Q: The target is a DUF4097 family beta strand repeat-containing protein from Paenibacillus: MGIPENQLNQLQVVTDTGNIYVGSVLASEYRVISDTGSIKMDIKEGVINAETNTGAITASFVNISQNIRATSDTGDILIQTAEAPQALRTKLFADSGTIKVTLPNYQDGYIGEGGPLVELISDTGNLEIKQNSGEYQEEK

The starting minibinder is: GLVYADFIPQTDGFVFIEREDDEPDPDDVLIEINGVEVPKPEVYKKDSDLPPEFRARFERLKNLQ

A: All structures and binding effects discussed here are computed predictions, not measurements.

Q: Which direction does binding move with Leu61Arg in the binder?

A: Sharply downward, by prediction, so the starting design remains the reference. From the binder's helix, Leu61 rests against target Tyr21, Val22 and Gly23. Arginine keeps only Tyr21, and binder Glu18 loses its side-chain hydrogen bonds. A charged group probably suits this largely nonpolar patch poorly.

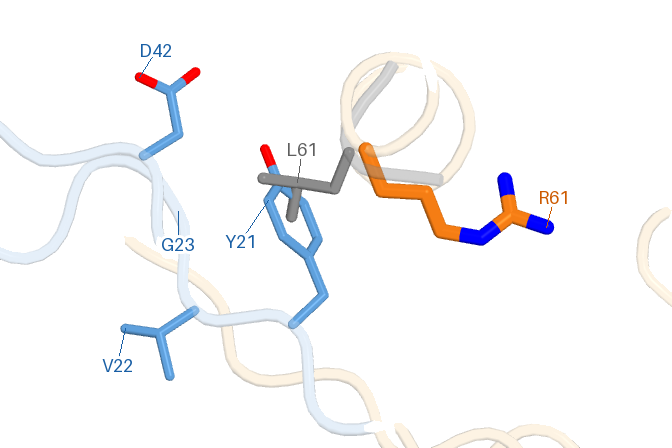
Leu61Arg beside target Tyr21, Val22, Gly23 and Asp42, with the old side chain gray, the new one orange and target residues blue. Only one of the repeated predictions is pictured each time, with dashes for its possible hydrogen bonds; the text follows the consensus of the predictions, so the two can differ.

Q: Does Glu18Leu make this a better binder?

A: No, it is predicted to be a much worse one. Glu18, on the binder's second strand, pairs backbones with target Asn19 and hydrogen-bonds through its side chain to Asn19 and Tyr21. Leucine retains just the backbone pairing, which suggests that the polar tip matters.

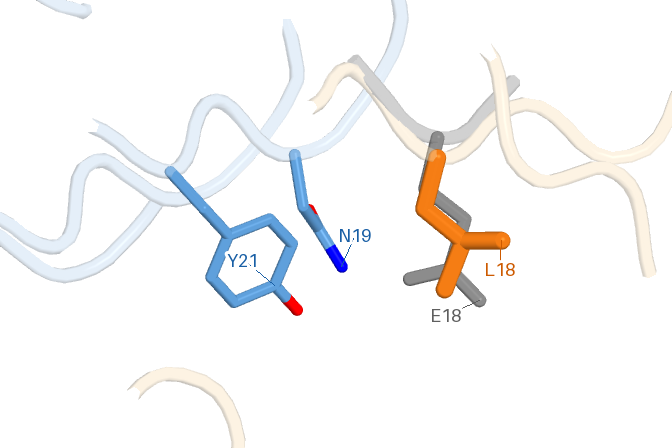
Glu18Leu with target Asn19 and Tyr21.

Q: Is Arg19Phe tolerated without loss of affinity?

A: No, modelled affinity falls. Arg19, on the same strand, forms a salt bridge with target Asp16 and hydrogen bonds to Thr15 and the Thr17 backbone. Phenylalanine lies against target Thr17 and Gly18 but cannot supply those polar bonds.

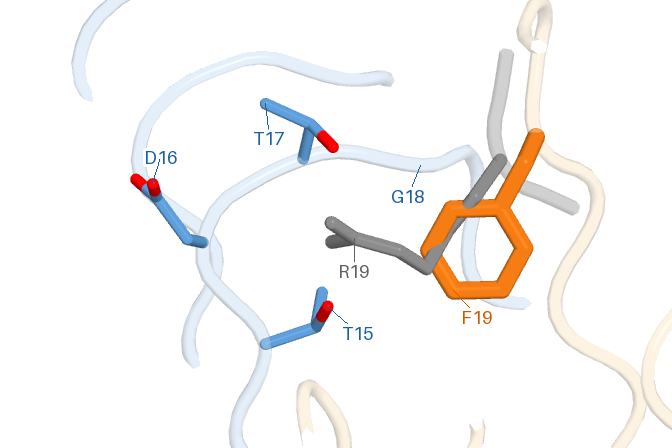
Arg19Phe with target Thr15, Asp16, Thr17 and Gly18.

Q: Assume Arg19Glu is introduced instead. Is binding predicted to drop?

A: Yes, it is. Glutamate only grazes target Thr17 and Gly18, losing the salt bridge and hydrogen bonds. Since aromatic and acidic replacements both fall short, this target loop seems to prefer a positively charged hydrogen-bond donor.

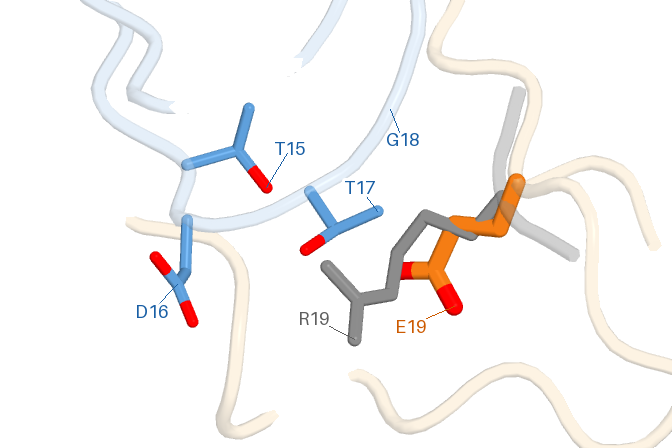
Arg19Glu with target Thr15, Asp16, Thr17 and Gly18.

Q: Does Glu32Lys disrupt association with the target?

A: No, computed association is about the same, and the reference stands. On the binder's third strand, lysine trades a side-chain hydrogen bond to target Gln12 for packing against it. The backbone pairing with Gln12 survives and may be what counts.

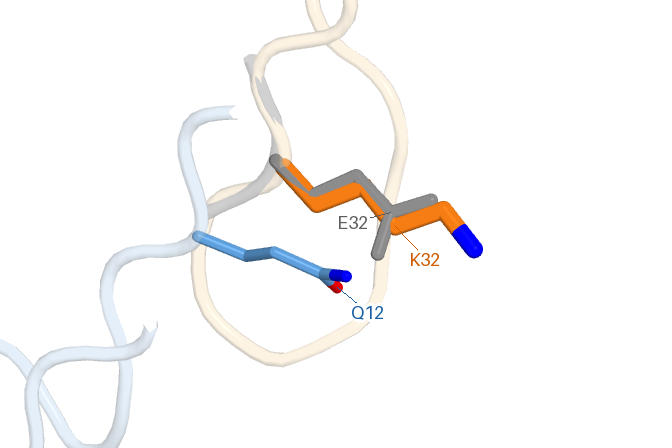
Glu32Lys with target Gln12.

Q: Would Val29Pro be a gain or a loss for binding?

A: A large predicted loss. Val29 sits in a binder loop, just brushing target Val14 and Thr15. The mutant cannot be placed reliably on the target, so its contacts are unknown. Proline restricts the backbone and lacks an amide hydrogen, so it may distort the approach to the third strand.

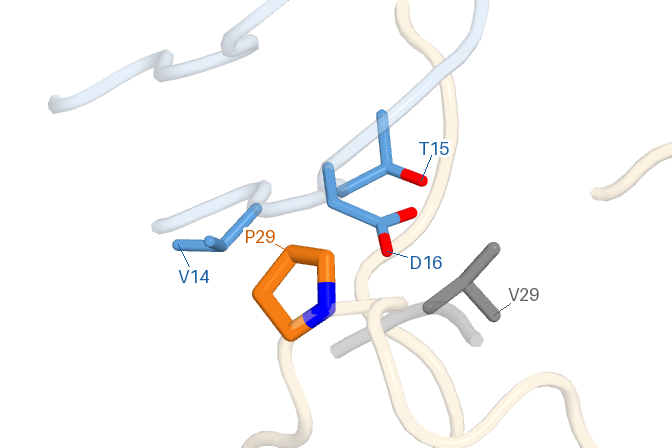
Val29Pro overlaid on the reference's pose, with target Val14, Thr15 and Asp16.

Q: Which way does binding move with Arg57Glu?

A: Upward in the prediction, and this mutant becomes the reference. Arg57, in the binder's helix, only skims target Ser24, and glutamate is similarly marginal at Gly23 and Ser24. Binder Arg60 now meets target Asp42, while binder Leu64 leaves target Thr58 and Ser60. The benefit may be indirect, with glutamate helping to position Arg60 a helical turn away.

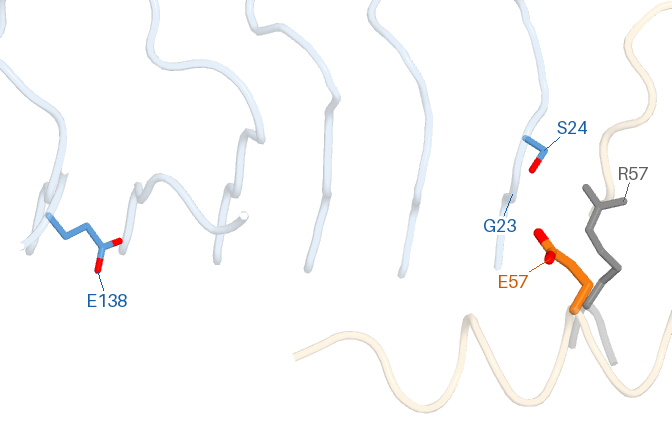
Arg57Glu with target Gly23, Ser24 and Glu138.

Q: Does adding Asp12Asn make a better binder?

A: No, predicted binding is hardly different, so Asp12 stays. On the binder's second strand, either residue makes only glancing contact with target Ser24, and the charge appears dispensable.

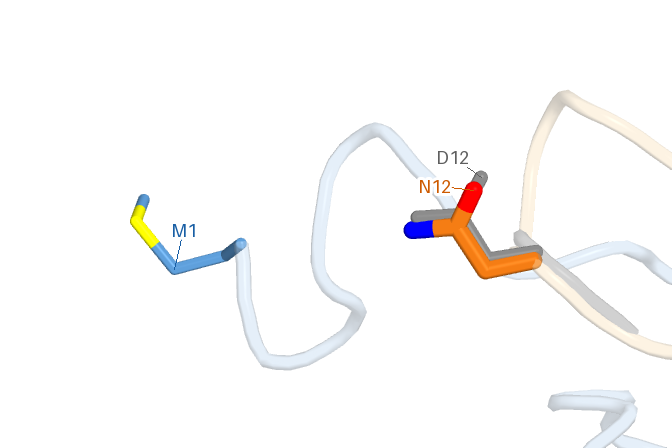
Asp12Asn with target Met1.

Q: Is Glu20Ala tolerated without loss of affinity?

A: Yes, expected affinity is essentially unchanged, though the replacement is not kept. Neither side chain at this binder loop position has lasting contact with the target, so there is probably little to lose.

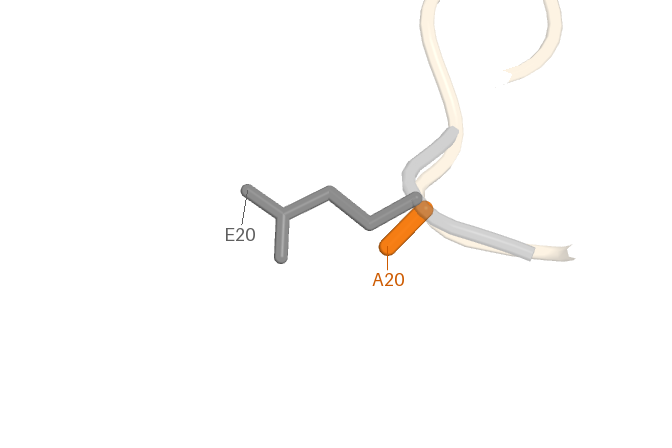
Glu20Ala, with no target residue near enough to draw.

Q: Suppose Phe14Tyr is introduced. Is binding predicted to drop?

A: No, it is predicted to stay level, leaving the reference as it is. Both residues pair the binder's second strand with target Gly23 through the backbone, and the added hydroxyl finds no target partner.

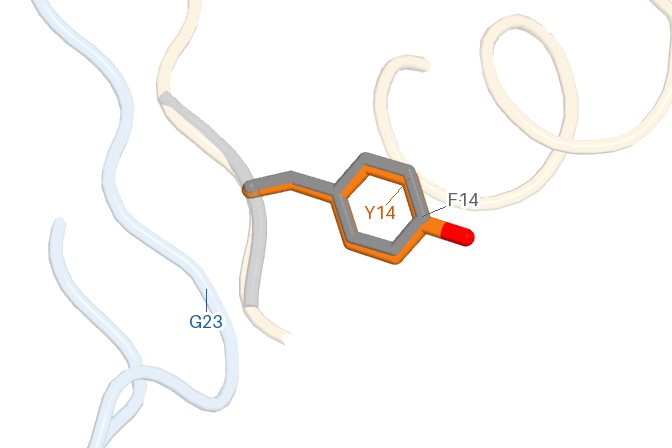
Phe14Tyr with target Gly23.

Q: Does Leu30Lys disrupt association?

A: No, modelled association is largely unaffected. Leu30, on the binder's third strand, both packs against target Val14 and pairs backbones with it. Lysine keeps only the pairing, while binder Ile31 gains contact with target Val13, perhaps compensating. The reference retains leucine.

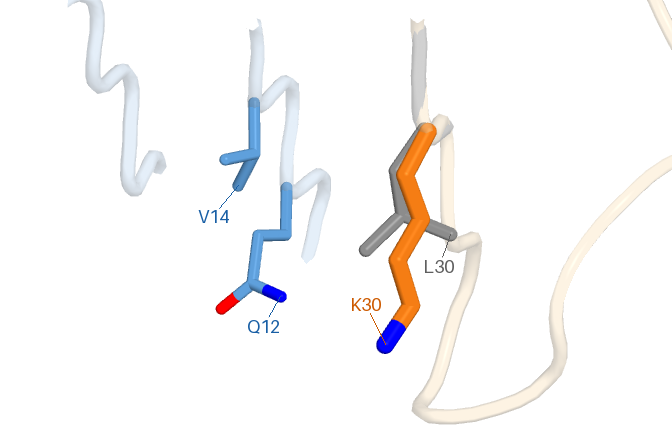
Leu30Lys with target Gln12 and Val14.

Q: Would Leu30Tyr be a gain or a loss?

A: Neither, by prediction, so leucine again stays. Tyrosine preserves both packing and pairing with target Val14, although binder Glu32 loses its side-chain bond to target Gln12. With such different residues tolerated, position 30 seems to contribute mainly its backbone.

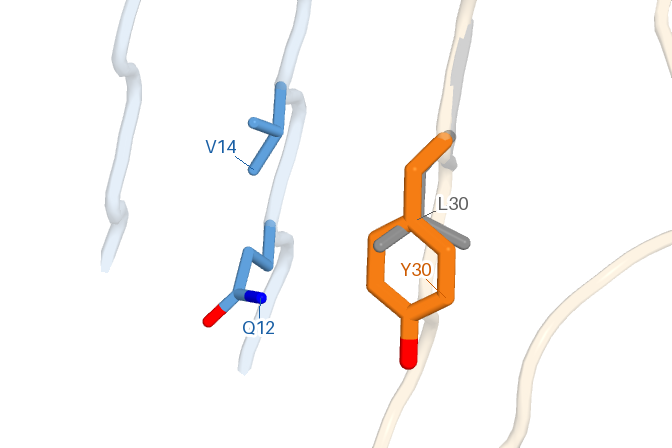
Leu30Tyr with target Gln12 and Val14.

Q: Which direction does binding move with Phe58Tyr?

A: Predicted binding stays roughly flat, and Phe58 remains. Either ring reaches from the binder's helix to target Tyr21, with no apparent advantage from the hydroxyl. Binder Gln10 loses touch with target Leu8 at no evident cost.

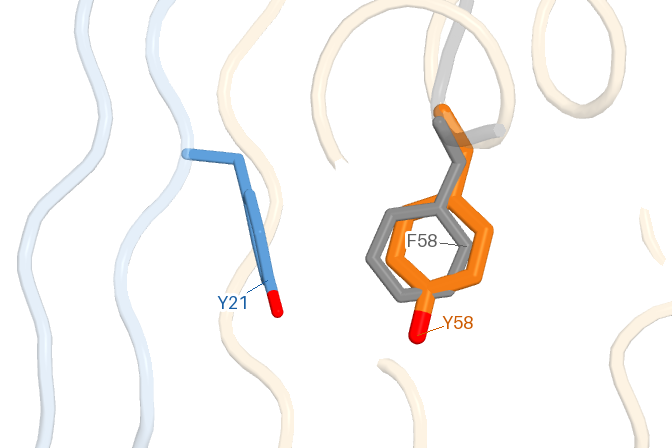
Phe58Tyr with target Tyr21.

Q: Does Glu57Leu make this a better binder?

A: No, a far worse one in the prediction. Glutamate's faint contacts with target Gly23 and Ser24 disappear, and binder Arg60 comes away from target Asp42. That contact is present with glutamate at position 57 but absent with arginine or leucine, which supports an indirect role, though it may not explain so large a drop.

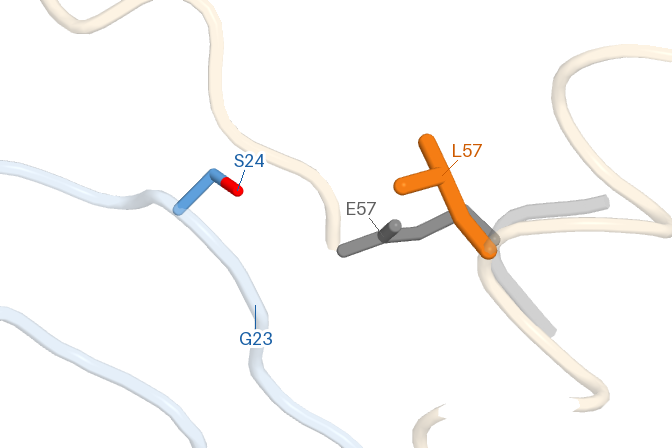
Glu57Leu with target Gly23 and Ser24.

Q: Is Leu61Lys tolerated without loss of affinity?

A: No, computed affinity falls steeply. Lysine makes a salt bridge with target Asp42 but abandons Tyr21, Val22 and Gly23. Binder Ile17 also separates from target Val13. The new charge pair apparently cannot replace leucine's packing.

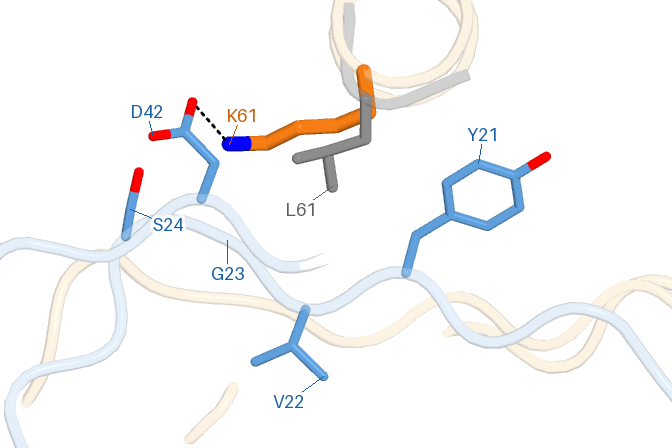
Leu61Lys with target Tyr21, Val22, Gly23, Ser24 and Asp42.

Q: Assume Leu61Glu is introduced. Is binding predicted to drop?

A: Yes, heavily. Glutamate keeps target Tyr21 and adds a backbone hydrogen bond to Lys40, but loses Val22 and Gly23 and brings negative charge near Asp42. Binder Ile17 loses target Val13 and Thr15 as well. Arginine, lysine and glutamate all fare badly here, pointing to a need for hydrophobic packing.

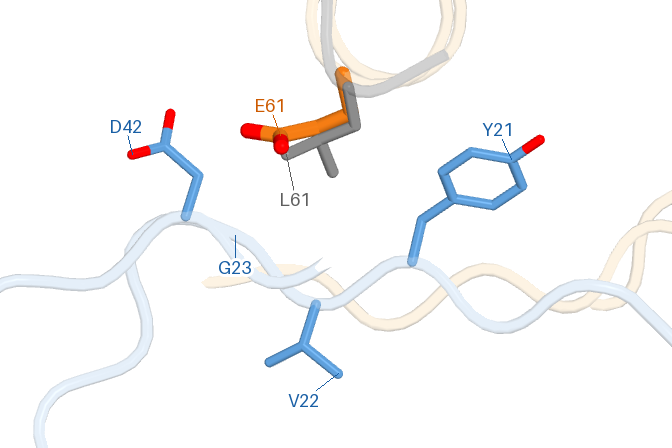
Leu61Glu with target Tyr21, Val22, Gly23 and Asp42.

Q: Does Glu37Arg disrupt association with the target?

A: No, association is predicted to improve, making this mutant the reference. Neither residue at this binder loop position steadily touches the target. Elsewhere, binder Ile8 gains contact with target Leu8, and binder Gln10 meets target Asn6 and hydrogen-bonds to the Gln7 backbone. Binder Asp28 also no longer sits close to the like-charged target Asp16. These shifts may help, but the contacts do not show how the replacement causes them.

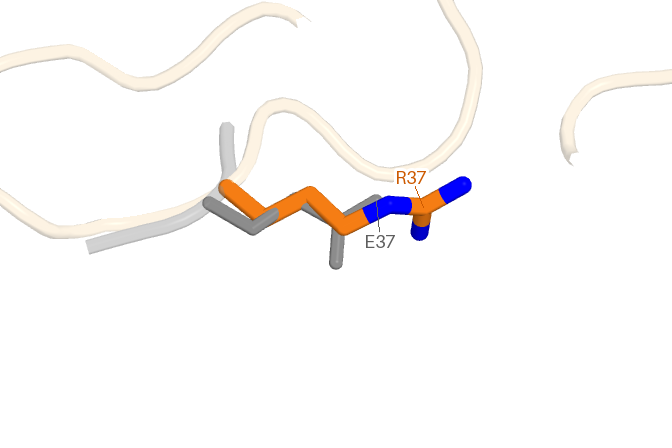
Glu37Arg, with no target residue near enough to draw.

Q: Which design is best overall?

A: The one carrying Glu37Arg+Arg57Glu, which has a confidently modelled interface and is predicted to bind far better than the start. Its sequence is: GLVYADFIPQTDGFVFIEREDDEPDPDDVLIEINGVRVPKPEVYKKDSDLPPEFRAEFERLKNLQ

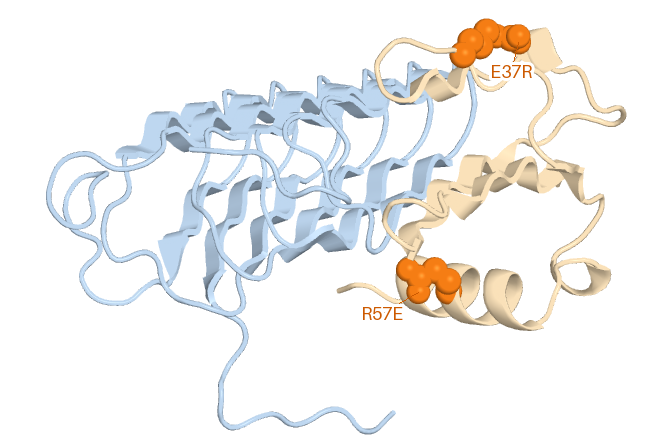
The final complex, with the target pale blue, the binder pale orange and the side chains from Glu37Arg+Arg57Glu as orange spheres.

Q: What does this target want from a binder?

A: The predictions favor a binder that pairs strands with it: binder Phe14, Phe16 and Glu18 with target Gly23, Tyr21 and Asn19, and binder Leu30, Glu32 and Asn34 with target Val14, Gln12 and Gln10. On that framework, they favor hydrophobic leucine at binder position 61 against target Tyr21, Val22 and Gly23, hydrogen-bonding glutamate at 18 for target Asn19 and Tyr21, and arginine at 19 for the target loop around Asp16. Binder Glu57 and Arg37 are also preferred, apparently through indirect effects.

Binder positions 12, 14, 20, 30, 32 and 58 accept the replacements tried with little predicted change, though only aromatic residues are compared at 14 and 58. The predictions argue against charge at 61, removing the polar bonds at 18 or 19, leucine at 57, and proline at 29, just ahead of a paired strand.